# Side-chain replacements in a nanobody against a DUF4258 domain-containing protein

Target, a DUF4258 domain-containing protein: MKSTRLTGHAKEQCAERGATEAEVRQAIEQGSREPAKLGRELCRFNFPFGRSWQGNVYAIKQVAPVIKEETDEIVVVTVYTFYF

Starting nanobody (VHH): EVQLVESGGGLVQPGRSLTLSCAASGFTYTNGLMGWYRQAPGKQRELVAAIIRGTTIYADSVKGRFTISRDNAKNSIYLQMNSLRPEDTALYYCALLVIELVYGTYRKKDYWGQGTQVTVSS

The predicted pose of the binder on its target:
């Protein structure tokens, strides 16, 4: 089973955008995948949220890592979050 | 240009039903959320029901009572609201929240209708 590694930038984006590494890993393992630029993929997974983020209450947090799948590992290049 | 037009609001008694409609034009749907939000006086706008990438989502307070549906041929979504309660009183907005790739960054862009009032009162 391939290991998953977050870059330093991806870790910073998690903190800034309200995602945990566990949520990132779940989005990769269980989420949808779609093509992104430079041969990368965007993963997406919707999490129940039901609380405040930056002054607004949202029902869903979507965690969307951008990954590059290498032979021996998955590299998380960055992480987006979208609140609905 | 994106336009969203809601209809179907009104004054109804508790326990009754309403169907809201949202006609959409001027967009190419790719990623994101299309659905219904509501805002009651003195409260923040909240998600009621939505379709996101084919999955339906409901606020806990409306599960089992409200049903969202989409008619792609009419480019419309609907909210069937059953067993209405006074706490459902709000301005209901149709929303299209699109995820765009802009300059190498994914960003959410929000489009909102004008809102349709639903009042549930004896």
């Amino acid at each position: 089973m391939k290991s998953t590694r977050l870059t330093g930038h991806a870790k910073e984006q998690c903190a800034e955008r309200g995602a945990t590494e566990a949520e990132v890993r779940q989005a990769i393992e269980q989420g949808s995948r779609e093509p992104a630029k430079l041969g990368r993929e965007l993963c997406r997974f919707n999490f129940p949220f039901g609380r405040s983020w930056q002054g607004n209450v949202y029902a869903i947090k979507q965690v969307a890592p951008v990954i590059k799948e290498e032979t021996d590992e998955i590299v998380v290049v960055t992480v987006y979050t979208f609140y609905f | 240009e994106v336009q969203l037009v809601e209809s179907g609001g009104g004054l109804v008694q508790p326990g009754r039903s309403l169907t809201l409609s949202c006609a959409a034009s001027g967009f190419t749907y790719t990623n994101g959320l299309m659905g219904w939000y509501r805002q009651a006086p003195g409260k923040q706008r909240e998600l009621v029901a939505a379709i996101i990438r084919g999955t339906t989502i409901y606020a806990d307070s409306v599960k089992g009572r409200f049903t969202i549906s989409r008619d792609n041929a009419k480019n419309s979504i609907y909210l069937q609201m059953n067993s209405l309660r006074p706490e459902d009183t709000a301005l209901y907005y149709c929303a299209l929240l699109v995820i765009e790739l802009v300059y190498g960054t994914y960003r959410k862009k929000d489009y909102w209708g004008q809102g349709t009032q639903v009042t549930v009162s004896s």

The site lies mostly on target strands, with aromatic residues (Tyr80, Phe82, Tyr83, Phe84), aliphatic ones (Pro48, Ala59, Ile60) and polar or charged ones (Arg44, Asn46, Gln62). A helix contributes Arg17.

All structures and binding effects here are predicted by computation, and none is measured. Numbering runs sequentially along each chain, not by an antibody scheme. Each mutant is made from and compared with the current lead, initially the starting nanobody.

## 1. p.Asn31Phe + p.Ile99Leu + p.Arg107Lys

This mutant is a poorer predicted binder. It adds an aromatic ring to CDR1 and makes two conservative replacements in CDR3. Neither it nor the starting nanobody docks reliably, so contacts cannot explain the result.

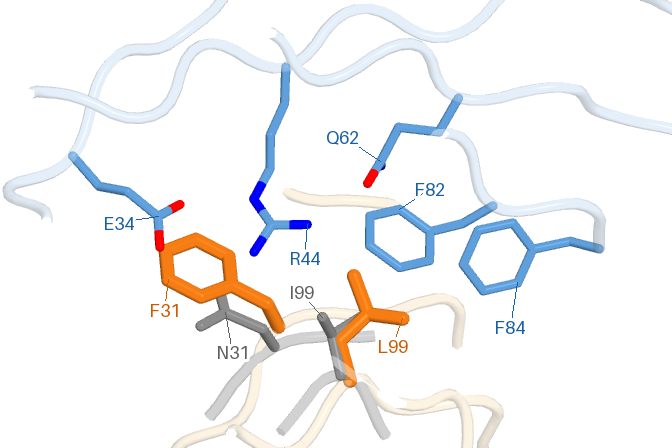
Binder p.Ile99Leu and p.Asn31Phe, with old side chains gray, new ones orange, and target Glu34, Arg44, Gln62, Phe82 and Phe84 blue. Dashes in these pictures mark polar contacts in a single prediction; a bond that most other predictions lack is treated as absent in the text.

## 2. p.Tyr106Ser

Serine at CDR3 position 106 gives a poorer predicted binder. It keeps a hydroxyl but removes the ring, and the binding position remains uncertain.

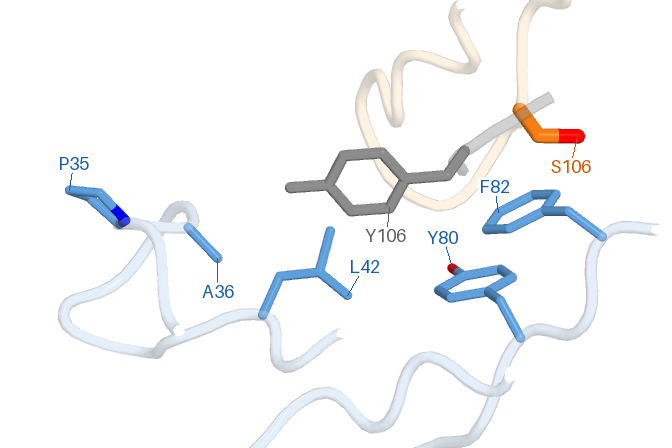
Binder p.Tyr106Ser with target Leu42, Tyr80 and Phe82.

## 3. p.Leu97Ile

With isoleucine at CDR3 position 97, the nanobody is a comparable predicted binder. Moving the side-chain branch does not settle the docking, and Leu97 stays.

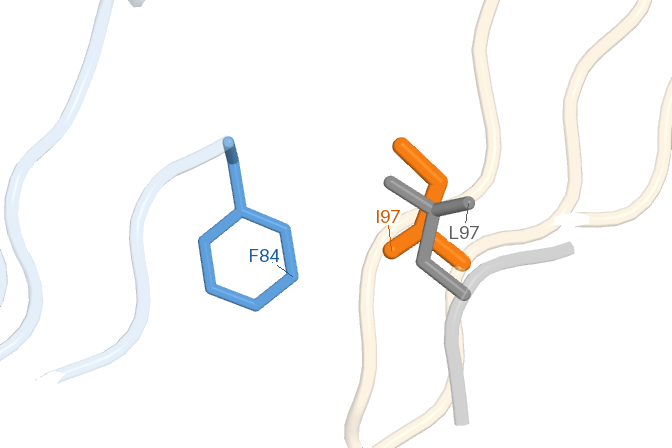
Binder p.Leu97Ile with target Phe84.

## 4. p.Asn31Arg + p.Arg53Trp + p.Lys108Phe

Together these replacements make a poorer predicted binder. CDR1 gains a positive charge, while CDR2 and CDR3 each trade one for an aromatic group. Without a dependable complex, the cause is unresolved.

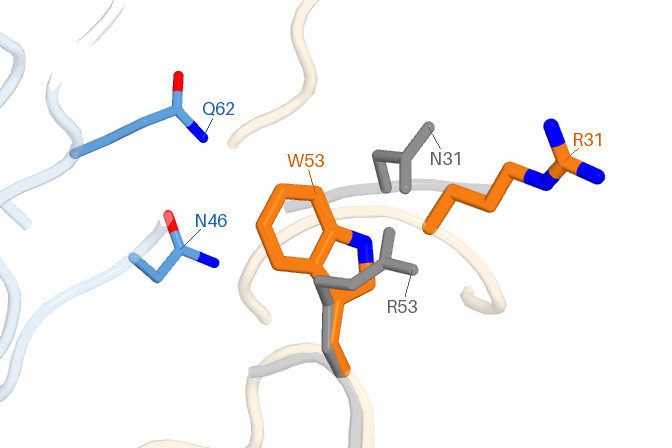
Binder p.Arg53Trp and p.Asn31Arg with target Asn46 and Gln62, the old binder overlaid on the new pose.

## 5. p.Tyr106Arg

The Arg106 mutant is a poorer predicted binder. Like serine, arginine removes an aromatic ring, but the placement is too uncertain to tie the loss to any contact.

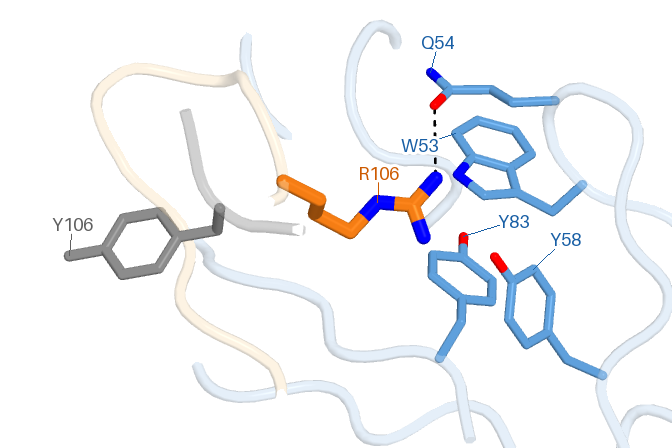
Binder p.Tyr106Arg with target Trp53, Gln54, Tyr58 and Tyr83, the old binder overlaid on the new pose.

## 6. p.Ile99Trp

Tryptophan at CDR3 position 99 yields a better predicted binder, which becomes the current lead. The nanobody now adopts a well-defined position, with Trp99 lying against target Phe82, Tyr83 and Phe84 and hydrogen bonding to the Tyr83 backbone. The indole probably suits this aromatic strand because it offers both a broad, flat face and an NH donor, which isoleucine lacks.

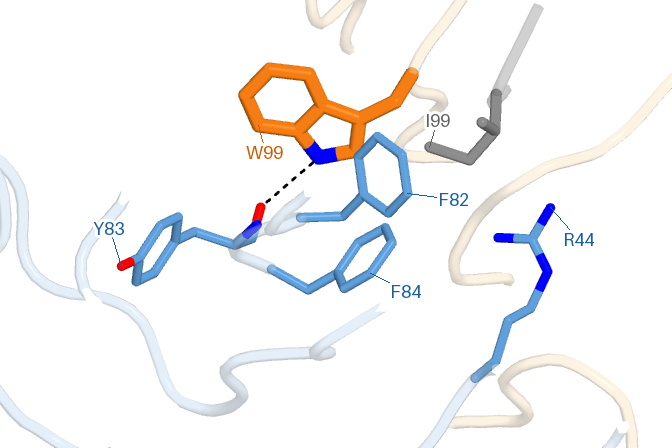
Binder p.Ile99Trp with target Arg44, Phe82, Tyr83 and Phe84.

## 7. p.Lys108Arg

The Arg108 mutant is a better predicted binder and is carried forward. Lysine at this CDR3 position only grazes target Tyr58 and Tyr83, whereas arginine hydrogen bonds to the Tyr83 backbone. Since the charge is unchanged, the gain likely reflects the reach and donor geometry of the guanidinium group.

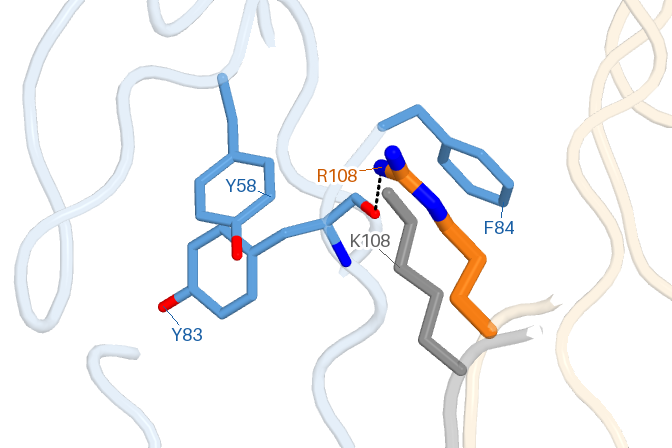
Binder p.Lys108Arg with target Tyr58, Tyr83 and Phe84.

## 8. p.Asn31Phe + p.Gly32Ile + p.Tyr106Trp

This combination is a roughly equivalent predicted binder and is not kept. In CDR1, Phe31 exchanges a hydrogen bond to target Arg44 for packing against Ser32 and Arg44, while Ile32 finds no lasting partner. Binder Trp106 covers target Tyr80 and Phe82, as tyrosine does.

Elsewhere, binder Arg53 loses its salt bridge to target Glu34 and its packing against Arg44, and framework Leu47 leaves target Ala59. Gains and losses may cancel.

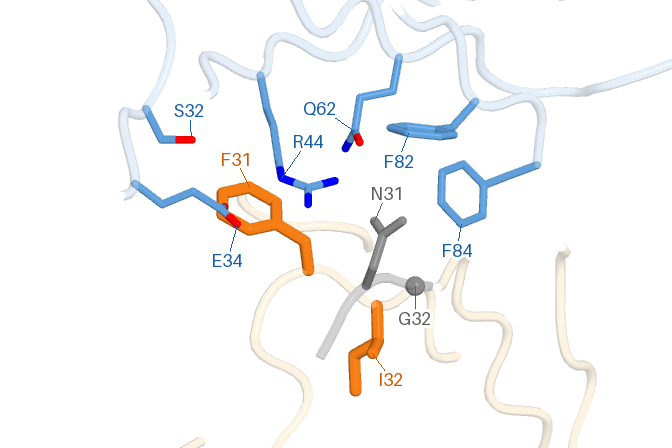
Binder p.Asn31Phe and p.Gly32Ile with target Ser32, Glu34, Arg44 and Phe84.

## 9. p.Trp99Val

Valine at position 99 makes a poorer predicted binder, and the complex is no longer well defined. This short side chain presumably cannot span target Phe82 to Phe84, and it has no donor for the Tyr83 backbone.

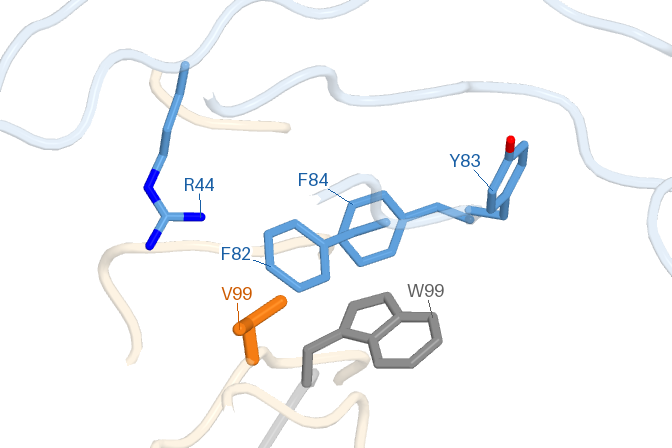
Binder p.Trp99Val with target Arg44, Phe82, Tyr83 and Phe84.

## 10. p.Tyr106Leu

Replacing Tyr106 with leucine produces a poorer predicted binder. Tyrosine rests against target Tyr80 and Phe82, but leucine reaches only Phe82. Hydrophobicity alone seems insufficient here, and contact with Tyr80 may matter.

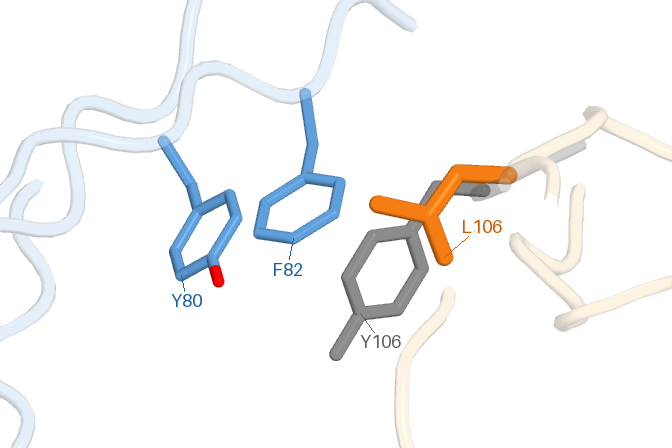
Binder p.Tyr106Leu with target Tyr80 and Phe82.

## 11. p.Arg108Ile

With isoleucine at position 108, the nanobody is a far poorer predicted binder and no longer docks reliably. A nonpolar side chain cannot reproduce the hydrogen bond to the target Tyr83 backbone, which suggests that this bond helps anchor CDR3.

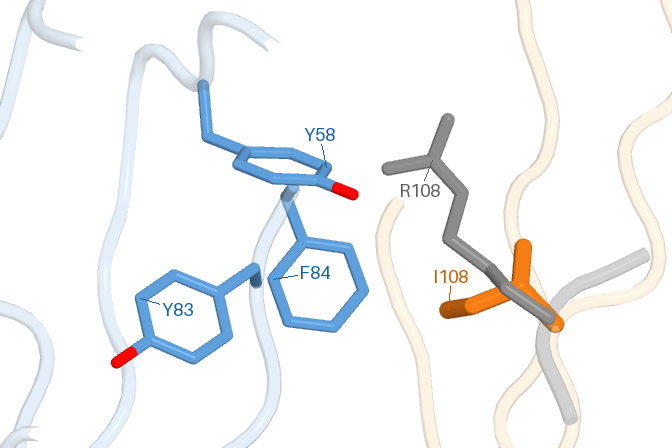
Binder p.Arg108Ile with target Tyr58, Tyr83 and Phe84, the mutant overlaid on the earlier pose.

## 12. p.Leu97Lys

The Lys97 mutant is a poorer predicted binder. Leucine sits against target Phe84, whereas lysine only brushes it, probably because a charged side chain suits that ring badly. Binder Leu47 also leaves target Ala59. New hydrogen bonds from binder Arg53 and Thr55 to target Ser32 and Asn46, respectively, do not make up the difference.

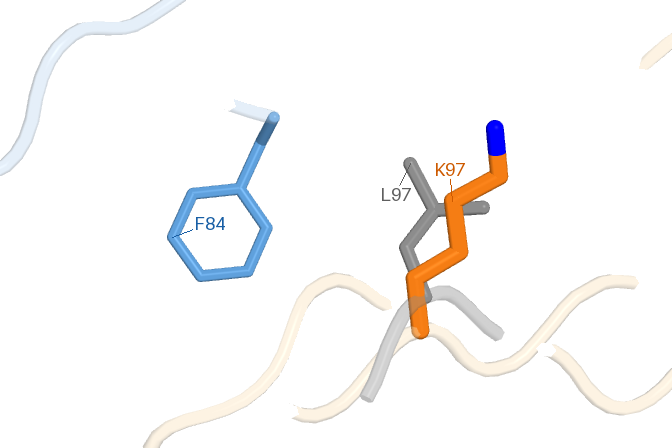
Binder p.Leu97Lys with target Phe84.

## 13. p.Trp99Met

Methionine at position 99 gives a much poorer predicted binder, with no dependable placement. Although long and hydrophobic, it has neither the ring nor the NH that tryptophan presents to the target strand around Tyr83. The position appears to need more than nonpolar bulk.

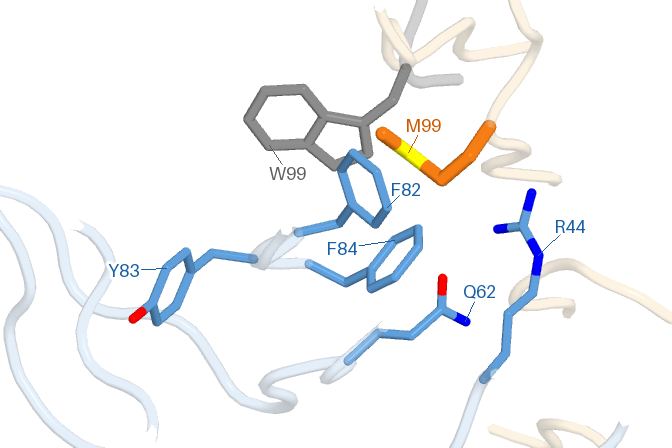
Binder p.Trp99Met with target Phe82, Tyr83 and Phe84.

## 14. p.Arg53Lys + p.Leu97Ile + p.Arg108Trp

This mutant is a far poorer predicted binder, and its docking is uncertain. It alters the binder residues that pair with target Glu34 (Arg53), cover Phe84 (Leu97) and bond to the Tyr83 backbone (Arg108). Mutant 11 makes the loss of Arg108 a plausible cause, but the effects cannot be separated.

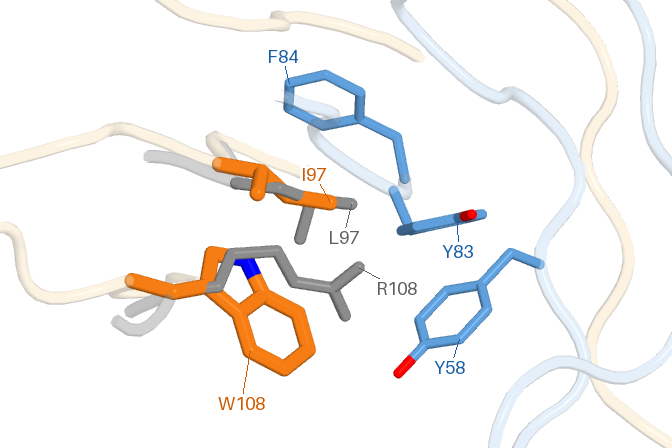
Binder p.Arg108Trp and p.Leu97Ile with target Tyr58, Tyr83 and Phe84, the mutant overlaid on the earlier pose.

## 15. p.Ile52Leu

Leucine at CDR2 position 52 makes a far better predicted binder, which becomes the current lead. It keeps isoleucine's packing against target Asn46, Ile60 and Phe84, and its backbone now hydrogen bonds to Asn46. Binder Asn31, Arg53 and Thr55 gain hydrogen bonds to target Gln62, Ser32 and Asn46, respectively, although binder Leu47 leaves target Ala59. Moving the branch away from the backbone may let CDR2 and its neighbours seat more closely.

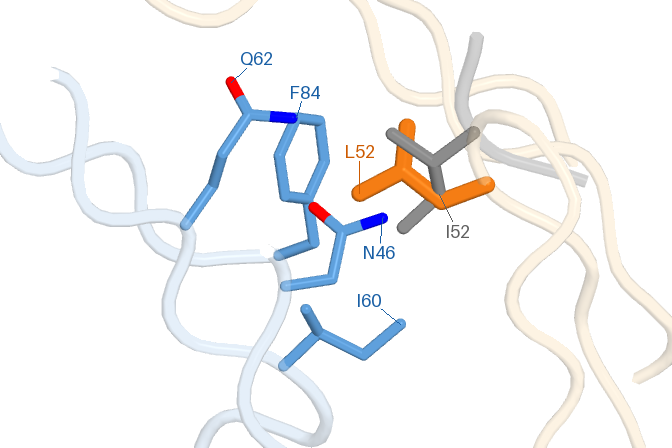
Binder p.Ile52Leu with target Asn46, Ile60, Gln62 and Phe84.

## 16. p.Thr30Ser + p.Ile57Ser + p.Trp99Val

Combined, these replacements give a much poorer predicted binder. CDR1 position 30 has no persistent target contact before or after. In CDR2, Ile57 lies against target Ala59 and Ile60, whereas Ser57 meets Pro48 and Ala59 and hydrogen bonds to the Ala59 backbone. Binder Val99 still touches target Phe82 and Phe84 but loses both the packing and the hydrogen bond with Tyr83.

Binder Leu33, Leu47 and Thr55 gain packing, while Asn31 stops packing against target Arg44 and binder Arg53 loses its salt bridge. Given mutant 9, Val99 probably contributes to the decline.

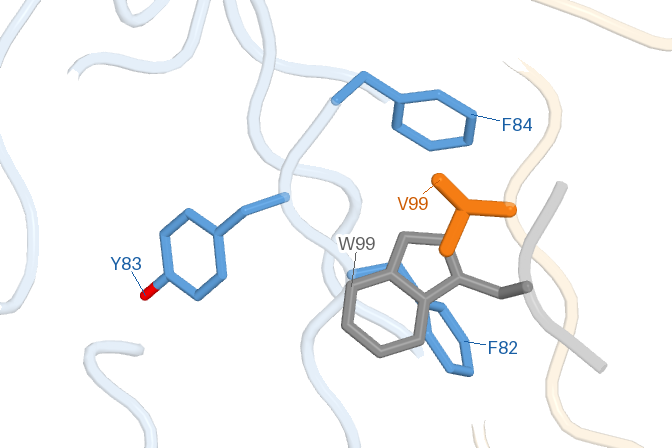
Binder p.Trp99Val with target Phe82, Tyr83 and Phe84.

## 17. p.Gly32Tyr + p.Ile57Ser + p.Tyr106Glu

This mutant is a better predicted binder and is kept. Binder Glu106 maintains packing against target Tyr80 and Phe82 and adds a salt bridge to Arg17. Binder Ser57 again trades contact with target Ile60 for a hydrogen bond to the Ala59 backbone, while binder Tyr32 only skims target Phe84.

Binder Leu33, Leu47 and Thr55 settle against target Ile60, Ala59 and Pro48, respectively. Binder Leu52 loses its backbone hydrogen bond, and Arg53 its links to target Ser32 and Glu34, so these appear dispensable. No single replacement can be credited.

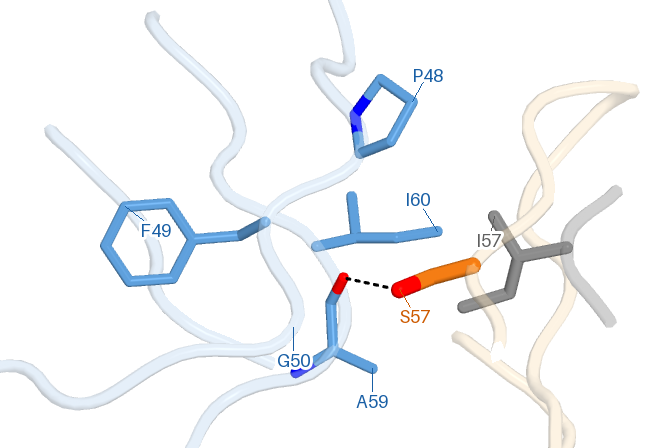
Binder p.Ile57Ser with target Pro48, Phe49, Gly50, Ala59 and Ile60.

## The final design and the target's preferences

The best design is mutant 17: EVQLVESGGGLVQPGRSLTLSCAASGFTYTNYLMGWYRQAPGKQRELVAAILRGTTSYADSVKGRFTISRDNAKNSIYLQMNSLRPEDTALYYCALLVWELVYGTERRKDYWGQGTQVTVSS

It carries p.Gly32Tyr + p.Ile52Leu + p.Ile57Ser + p.Ile99Trp + p.Tyr106Glu + p.Lys108Arg. It is a far better predicted binder than the starting nanobody, with a well-defined modelled interface.

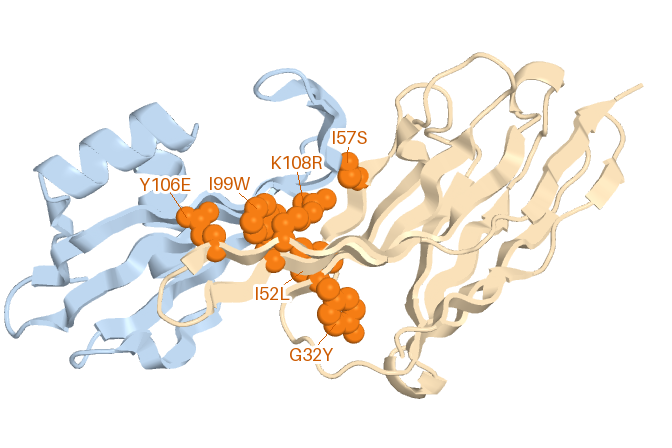
The final complex, with the target pale blue, the binder pale orange and side chains that differ from the start as orange spheres.

The predictions favor a CDR3 that covers the target's aromatic strand and hydrogen bonds to its Tyr83 backbone. Trp99 does both, Arg108 bonds to the same backbone, and Leu97 and Leu101 add nonpolar packing. Position 106 fares best with a side chain that reaches target Tyr80 as well as Phe82. Glutamate, tested only in combination, also pairs with target Arg17.

In CDR2, the predictions favor leucine over isoleucine at position 52, against target Asn46, Ile60 and Phe84. Small polar binder residues complete the interface, with Ser57 bonding to target Ala59 and Asn31 to target Gln62, although neither is tested alone. The changes to avoid are aliphatic residues at 99, hydrophobic residues at 108, lysine at 97, and serine, leucine or arginine at 106.